# Tuning an antibody Fv against a Sel1 repeat protein

The target is a Sel1 repeat family protein from Panagrolaimus sp. PS1159, possibly a single domain of it: MGGINEAQHALGLAYEYGIGINKDCQKAAKWYEKAVKKGFIASAYKLGELYSNGLGVEKSDIKAFYHFKFGADEGDTEAMINLANSYIIADGTEKL

The starting binder is an antibody Fv: VH: EVQLVESGGGLVQPKGSLKLSCAASGFTFSDFIMNWVRQAPGKGLEWVARIQTKSNSYATYYADSVKDRFTISRDDSQSMLYLQMNNLKTEDTAMYYCVRNRHYKYDSSSPVDPEYWGQGTLVTVSA VL: DIQMTQSTSSLSASLGDRVTISCRASQDIFNAVNWYQQKPDGTVKVLIYYSDVLQSGVPSRFSGSGSGTDYSLTISNLEQEDIATYFCQQRIDPPWTFGGGTKLEIK

Computed backbone of the complex, before any changes:
Amino acid sequence: MGGINEAQHALGLAYEYGIGINKDCQKAAKWYEKAVKKGFIASAYKLGELYSNGLGVEKSDIKAFYHFKFGADEGDTEAMINLANSYIIADGTEKL
Amino acid sequence: EVQLVESGGGLVQPKGSLKLSCAASGFTFSDFIMNWVRQAPGKGLEWVARIQTKSNSYATYYADSVKDRFTISRDDSQSMLYLQMNNLKTEDTAMYYCVRNRHYKYDSSSPVDPEYWGQGTLVTVSA
Amino acid sequence: DIQMTQSTSSLSASLGDRVTISCRASQDIFNAVNWYQQKPDGTVKVLIYYSDVLQSGVPSRFSGSGSGTDYSLTISNLEQEDIATYFCQQRIDPPWTFGGGTKLEIK
Repeated sequence: MGGINEAQHALGLAYEYGIGINKDCQKAAKWYEKAVKKGFIASAYKLGELYSNGLGVEKSDIKAFYHFKFGADEGDTEAMINLANSYIIADGTEKL
Repeated sequence: EVQLVESGGGLVQPKGSLKLSCAASGFTFSDFIMNWVRQAPGKGLEWVARIQTKSNSYATYYADSVKDRFTISRDDSQSMLYLQMNNLKTEDTAMYYCVRNRHYKYDSSSPVDPEYWGQGTLVTVSA
Repeated sequence: DIQMTQSTSSLSASLGDRVTISCRASQDIFNAVNWYQQKPDGTVKVLIYYSDVLQSGVPSRFSGSGSGTDYSLTISNLEQEDIATYFCQQRIDPPWTFGGGTKLEIK
């Protein structure tokens, strides 16, 4: 319960990428939501990515948009910079 | 001890102007998204305007009811939030609250700073 | 704009009671709802973030719940200091609208 928003985000990452456990994007989404609730805004952007790509959740551009927007409108400036970098990397990977 | 102290309210005639101020202390003002929220007498709360931090280029948002008439601004060096209100209407009569956003953290090593509300300043627009 | 509806504008209850205040959004707001207490002197404090996260220092007798369009604030074991008006606010899309408020009185 305590000290837990970073740990919840890390569990989201572990389930998303299968780090030390079997990959399970549905569980990743649930852990990311818990982390956002505790103030770890990078998880809001990860949720948006899962919805944008339909990973562990039903694909929804509308839900993706609102999770991205919630993060941006409520988020720390530093988290916004890191999210933007994540988009640049993902977009560049698609072009390559 | 976080403090937000609003000032600049008063009685003004329709089509007049006022500038509200909010003096902030007890926290690093430049790190926080800031808002104005108002409450007309006997009515509920209405969000009015928001201003982002410097890292998001001080982007601003307005309720449709005040857009093009009100301007939110901030002076981070003086820890001041402002609301310039032009072309005032009787429906702008309200208590105006200065509101500090919850500070969401990218890294959990620091406590999340709570949303905080000032005590408000009264604006009365009356012929 | 997203409309937030608190269907009960005023509520009376006894000390020690459990009450539930409801808030309905005109569309899914993905748990992005806050709950506020406004005391009779006009002082406003946040109680709940993101549907169910209690603000530090708020008594545990306050709790939030809900999903989709339907959200609730529950106050258990009512105390005299809980006399206030309670507002929900959606945080998903500007304008970040509030519900109309529910005034709680204790008899």

The site is mostly helical. One stretch runs from E33 through K37 and K38 to a loop at G39 and F40, followed by I41. Another presents Y66, K69, F70, D73 and E74, then turns through G75 toward T77 and M80. The binder therefore faces lysines, acids, aromatic rings and exposed backbone close together.

Binder residues carry H: or L: for the heavy or light chain, and unprefixed residues belong to the target. Numbering is sequential along each chain, not an antibody scheme. Each round makes its swaps on the template, meaning the best design so far. All structures and binding effects here are computed predictions, and none comes from an experiment.

## Round 1: H:Y104→R

H:Y104→R, in CDR-H3, scores far below the template. The tyrosine lies against G39, I41 and E74, while the arginine variant has no reliable binding pose. Arginine might seem a natural partner for E74, but H:R50 and L:R91 already pair with that acid. Another long, positive side chain may be hard to accommodate nearby.

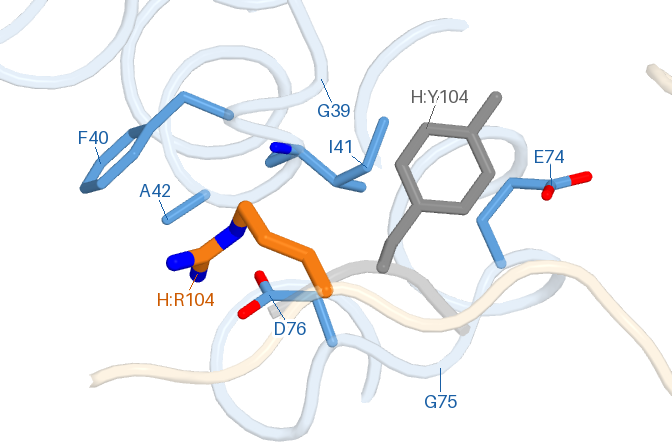
H:Y104→R near target G39, I41 and E74, with the old side chain gray, the new one orange and target residues blue. Each close-up shows one of several predicted models, with close polar atoms joined by dashes; the text follows the consensus of the predictions, so the two can differ.

## Round 2: L:D52→F

With L:D52→F in CDR-L2, the design scores far below the template. The aspartate forms a salt bridge with K37, and the variant cannot be placed on the target with confidence. Phenylalanine offers bulk and no charge, so a plausible reading is that this spot needs a small partner for the lysine's amino group.

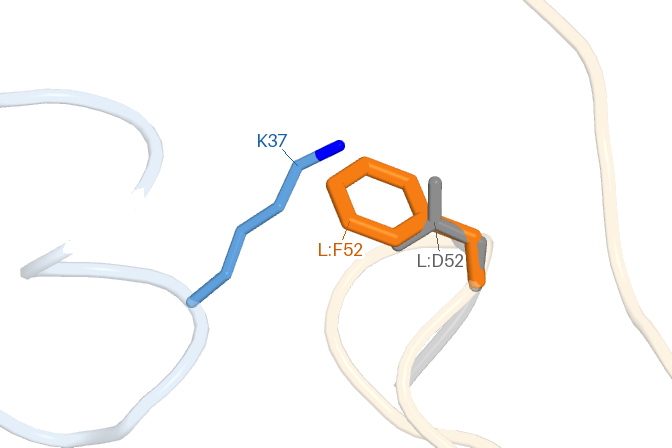
L:D52→F beside target K37, with the variant laid onto the earlier design's pose.

## Round 3: H:N101→H and H:R102→H

The CDR-H3 pair H:N101→H and H:R102→H scores about level with the template, which stays. Histidine at H:101 keeps the asparagine's hydrogen bond to E74 and also rests against that residue. At H:102, the arginine's bond to the K37 backbone disappears with no steady replacement. H:K105 loses its backbone bond to G39, and H:S108 its packing against E6. Gains and losses may cancel, or these contacts may matter little.

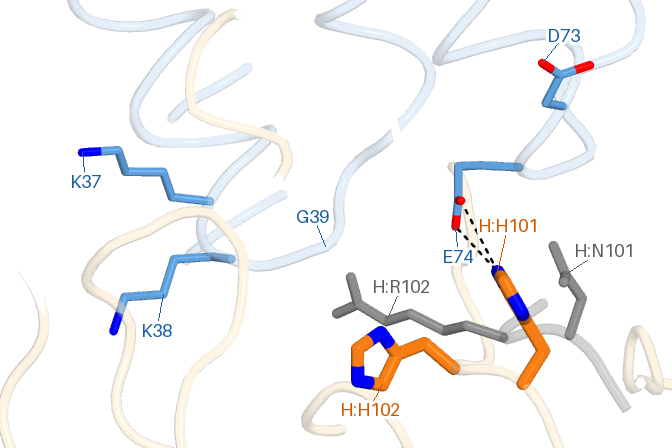
H:N101→H and H:R102→H near target K37, K38, G39, D73 and E74.

## Round 4: H:Y106→K and L:D93→K

Together, H:Y106→K and L:D93→K score far below the template, and no dependable pose emerges. In the template, the CDR-H3 tyrosine touches A42, while the CDR-L3 aspartate lies against Y66 and K69 and forms a salt bridge with K69. Lysine at L:93 would put a long, positive side chain beside another one. That is a reasonable suspect, but losing the tyrosine ring could also be responsible.

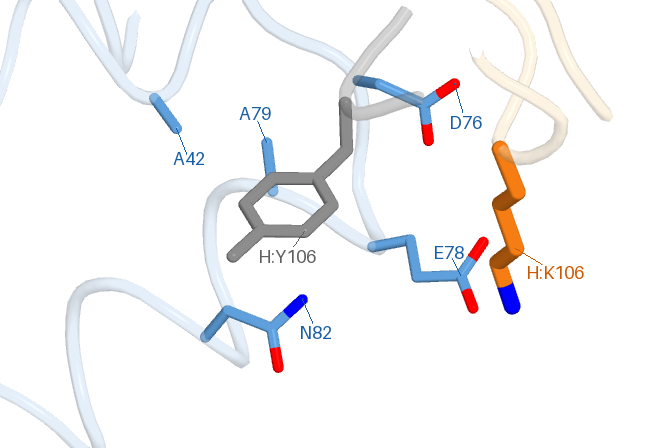
H:Y106→K near target A42, D76 and A79, with the variant laid onto the earlier design's pose.

## Round 5: L:D93→W

L:D93→W alone also scores far below the template. The aspartate's contacts with Y66 and K69 give way to an uncertain placement of the binder. Tryptophan can in principle lie well against both tyrosine and lysine, but its large ring may not fit here. The swap changes size and charge at once, so this round cannot separate them.

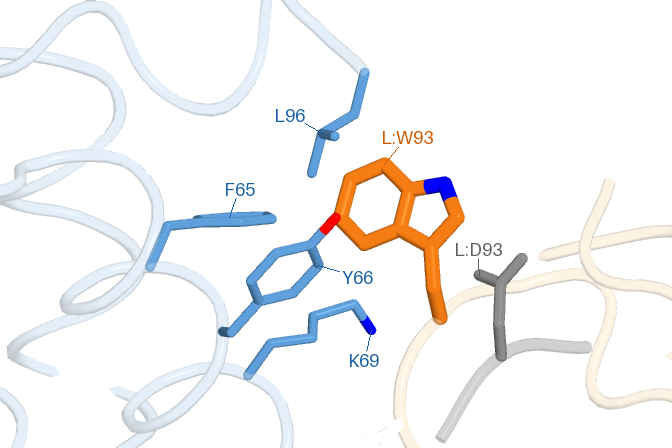
L:D93→W near target F65, Y66 and K69.

## Round 6: H:D107→E and L:V53→D

Combining H:D107→E with L:V53→D scores above the template, and both swaps carry forward. In CDR-L2, the valine only rests against K37. The aspartate keeps that contact, reaches K38 and forms a salt bridge with it, so L:D52 and L:D53 now match a pair of lysines with a pair of acids.

The CDR-H3 swap merely trades a glancing contact with F40 for one with E6. Elsewhere, H:Y106 picks up I41 and L:P94 leaves K69. The new salt bridge is the most obvious explanation, though neither swap is tested alone.

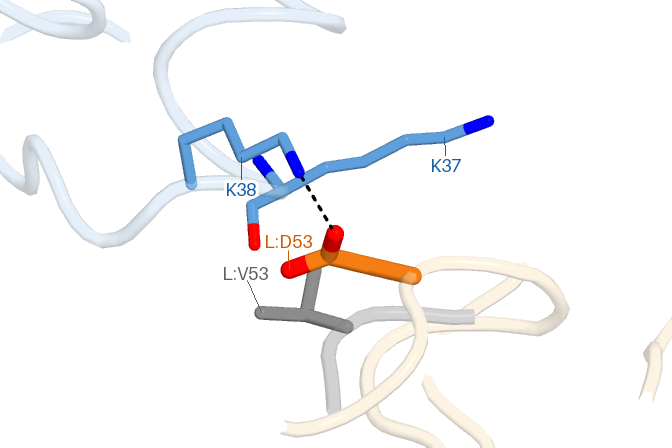
L:V53→D beside target K37 and K38.

## Round 7: H:S110→E

H:S110→E makes essentially no difference to how the design scores, so the template stands. Neither side chain at this CDR-H3 position keeps a steady contact with the target. The added charge apparently has nothing to act on.

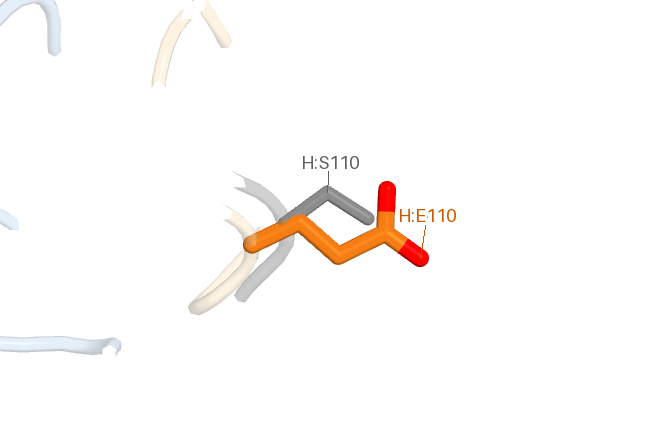
H:S110→E, with no target residue close enough to be drawn.

## Round 8: L:R91→D

The charge reversal L:R91→D scores far below the template. This CDR-L3 arginine forms a salt bridge with E74, and the aspartate variant finds no convincing pose. The swap removes a partner for E74 and puts a like charge in its place, and both effects probably hurt.

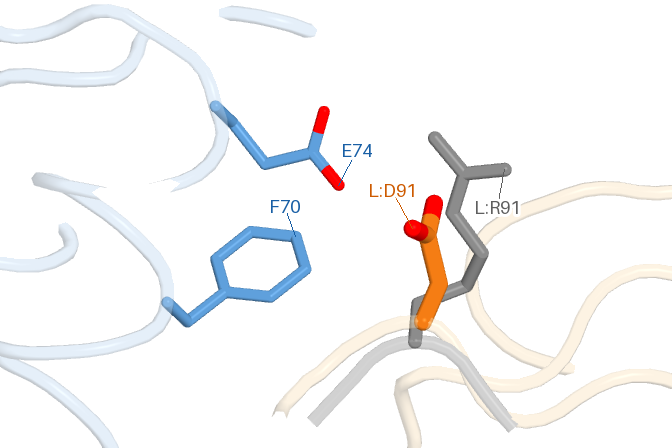
L:R91→D near target F70 and E74, with the variant laid onto the earlier design's pose.

## Round 9: H:R102→Q and H:E107→R

A design with H:R102→Q and H:E107→R scores far below the template and has no trustworthy pose. Beforehand, H:R102 bonds to the K37 backbone and H:E107 just grazes E6. Round 3 loses the same backbone bond without a net cost, so that loss alone is a weak explanation. The charge reversal at H:107 might disturb CDR-H3, but the contacts do not settle the cause.

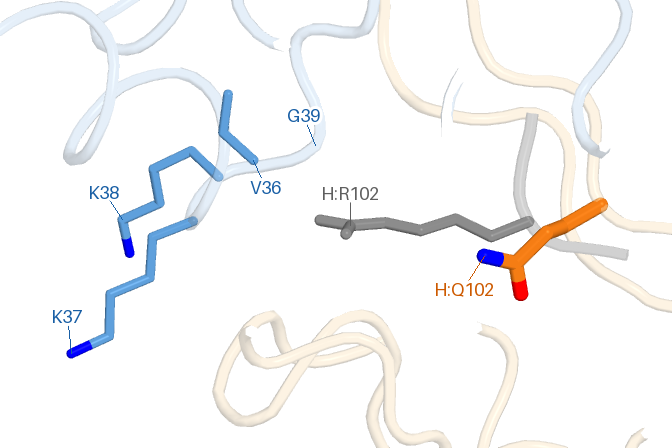
H:R102→Q near target V36, K37, K38 and G39.

## Round 10: H:Y104→N

H:Y104→N scores above the template and takes its place. The tyrosine in this template lies against G39, I41, F70 and E74, whereas asparagine only brushes G39, I41 and E74. Other contacts shift too: H:Y106 moves from I41 to F40, L:F30 gains H67, and H:K105 loses its backbone bonds to G39 and I41.

The direct contacts thin out, so they do not explain the gain. Taken with round 1, the result suggests that a small, neutral side chain lets the loop settle better than a large one does.

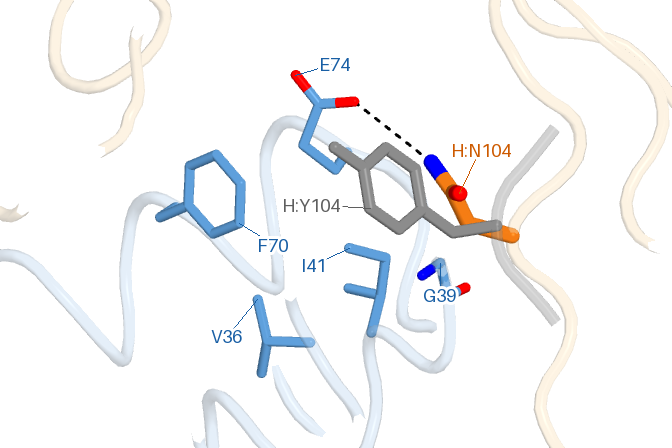
H:Y104→N near target G39, I41, F70 and E74.

## Round 11: H:Q52→K and L:N31→K

With H:Q52→K and L:N31→K, the design scores far below the template. In CDR-H2, the glutamine bonds to the backbone of A72 and D73 and touches M80, while lysine keeps only the A72 bond. In CDR-L1, the asparagine's hydrogen bond to E33 becomes a salt bridge.

Around them, H:N56 loses its bond to T77, H:Y61 its packing against D73, and L:F30 its contact with H67. New contacts from H:V112 to G39 and L:D93 to K69 evidently do not compensate. Either lysine, or both, could be at fault.

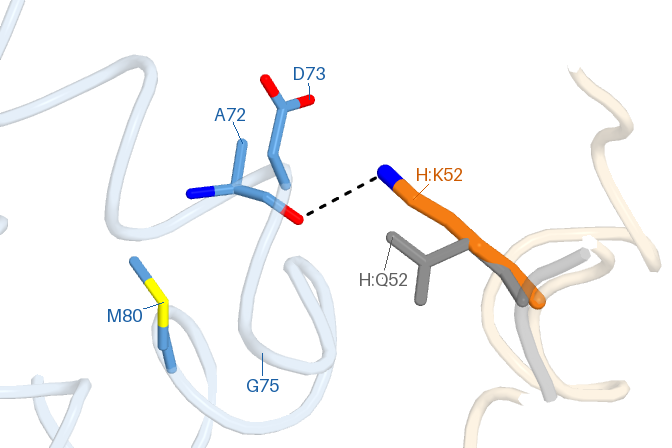
H:Q52→K near target A72, D73, G75 and M80.

## Round 12: L:D93→V

L:D93→V scores above the template and is kept. The aspartate touches Y66 and forms a salt bridge with K69. Valine gives up the bridge and sits against both residues, and neighbouring L:P94 regains its contact with K69.

A lysine has a hydrocarbon stem as well as a charged tip, and a compact nonpolar group can plausibly cover that stem and the Y66 ring together. Since the charge proves dispensable, bulk becomes the likelier problem with tryptophan in round 5.

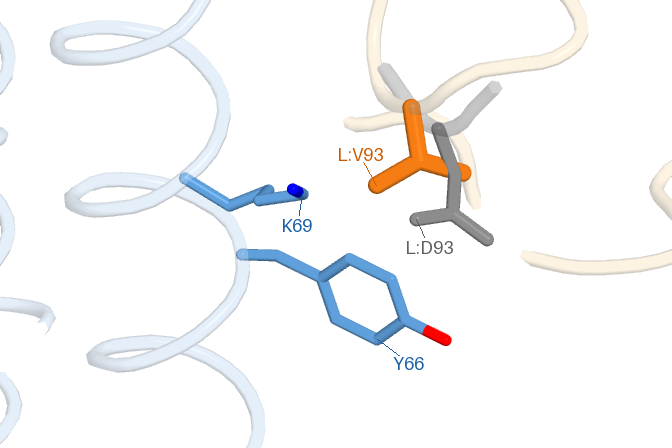
L:D93→V beside target Y66 and K69.

## Round 13: H:S108→T and L:P94→R

The pair H:S108→T and L:P94→R scores far below the template. The CDR-H3 change looks minor, as serine skims G2 and G3 and threonine skims only G3. In CDR-L3, proline rests against K69, while arginine forms a salt bridge with D73 but brings its positive charge close to that lysine.

H:Q52 also loses its bond to the A72 backbone, H:Y61 its bond to D73, and H:N56 its packing against T77. The arginine probably unsettles this network, although it is not tested alone.

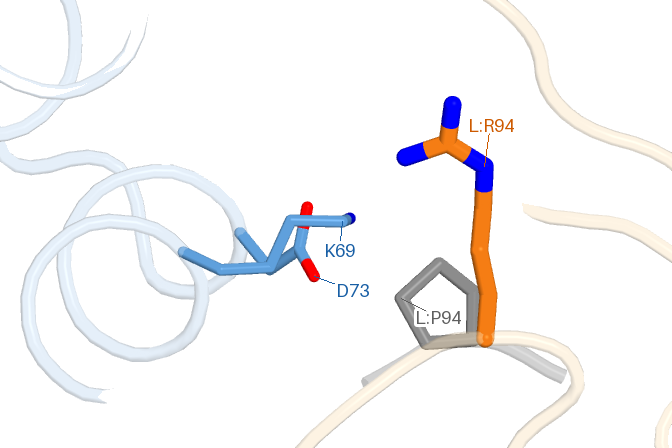
L:P94→R near target K69 and D73.

## Round 14: H:S110→N and L:S51→T

H:S110→N with L:S51→T scores roughly even with the template, and neither is kept. These CDR-H3 and CDR-L2 positions make no lasting target contact before or after. L:V93 slips off K69 without an evident cost. As in round 7, H:110 appears tolerant.

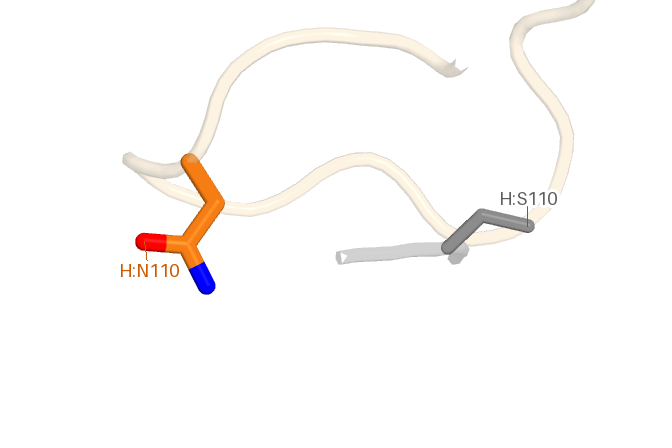
H:S110→N, with the old binder laid onto the new pose and no target residue close enough to be drawn.

## Round 15: L:N31→K

On its own, L:N31→K scores far below the template. Again the hydrogen bond to E33 becomes a salt bridge, this time with no other contact changes, so the contacts do not explain the drop. Perhaps the long side chain is costly to hold in place, or its charge sits poorly near K37. This swap could account for round 11, leaving the effect of H:Q52→K unknown.

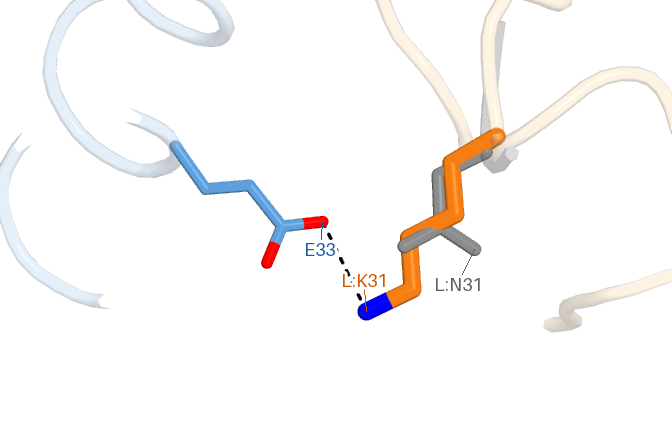
L:N31→K beside target E33.

## Round 16: H:N56→S

H:N56→S scores far below the template. This CDR-H2 asparagine hydrogen bonds to T77 and the G75 backbone, and lies against T77 and M80. Serine makes only faint contact with G75 and T77.

The bonds from H:Q52 to A72 and H:N101 to E74 also go, while H:S108 gains bonds to G3 and E6 through its backbone. Serine seems too short to hold this edge of the site, allowing the heavy chain to shift.

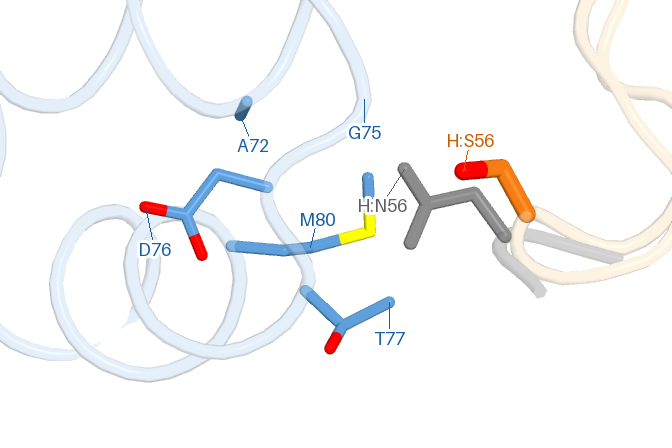
H:N56→S near target G75, T77 and M80.

## The final design and what the target wants

The best design is the one from round 12: VH: EVQLVESGGGLVQPKGSLKLSCAASGFTFSDFIMNWVRQAPGKGLEWVARIQTKSNSYATYYADSVKDRFTISRDDSQSMLYLQMNNLKTEDTAMYYCVRNRHNKYESSSPVDPEYWGQGTLVTVSA VL: DIQMTQSTSSLSASLGDRVTISCRASQDIFNAVNWYQQKPDGTVKVLIYYSDDLQSGVPSRFSGSGSGTDYSLTISNLEQEDIATYFCQQRIVPPWTFGGGTKLEIK

It carries H:Y104→N, H:D107→E, L:V53→D and L:D93→V, and scores far above the start with a confidently predicted interface. In this final model, H:N104 touches I41 and bonds to the E74 backbone, and H:K105 again has its backbone bond to G39.

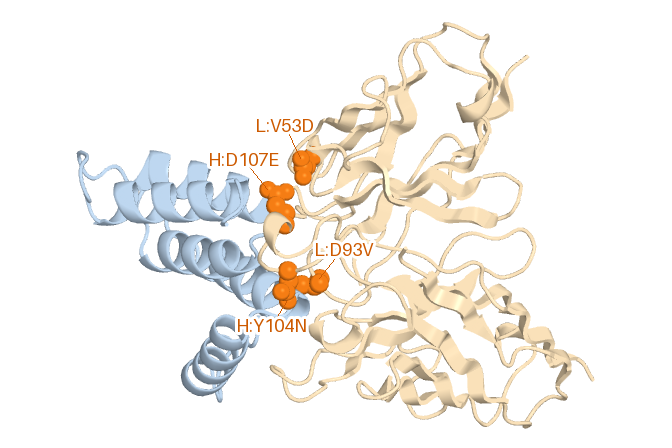
The whole final complex, with the target pale blue, the binder pale orange and the side chains that differ from the start as orange spheres.

The predictions favor a positive partner for E74 at L:R91, alongside H:R50 and a hydrogen-bond donor at H:101. Facing K37 and K38, they favor acids at L:52 and probably L:53. Asparagine is preferred at H:56 for the G75 and T77 edge, at L:31 for E33, and at H:104, where small and neutral does best.

Over Y66 and K69, the predictions favor compact nonpolar residues, with valine at L:93 beside L:P94. L:F30, L:A32, L:Y50 and L:I92 cover the surrounding surface around Y66 and F70, while H:Q52, H:Y61 and L:W96 engage D73, though none of these is tested alone. H:110 has little influence.

The models argue against large rings at L:52 and L:93, an acid at L:91, and shortening H:56 to serine. They also disfavor new positive charges at H:104, L:31 and probably L:94, even though each has a target acid nearby. On this surface, a well-fitting side chain is often predicted to do more for binding than an extra salt bridge.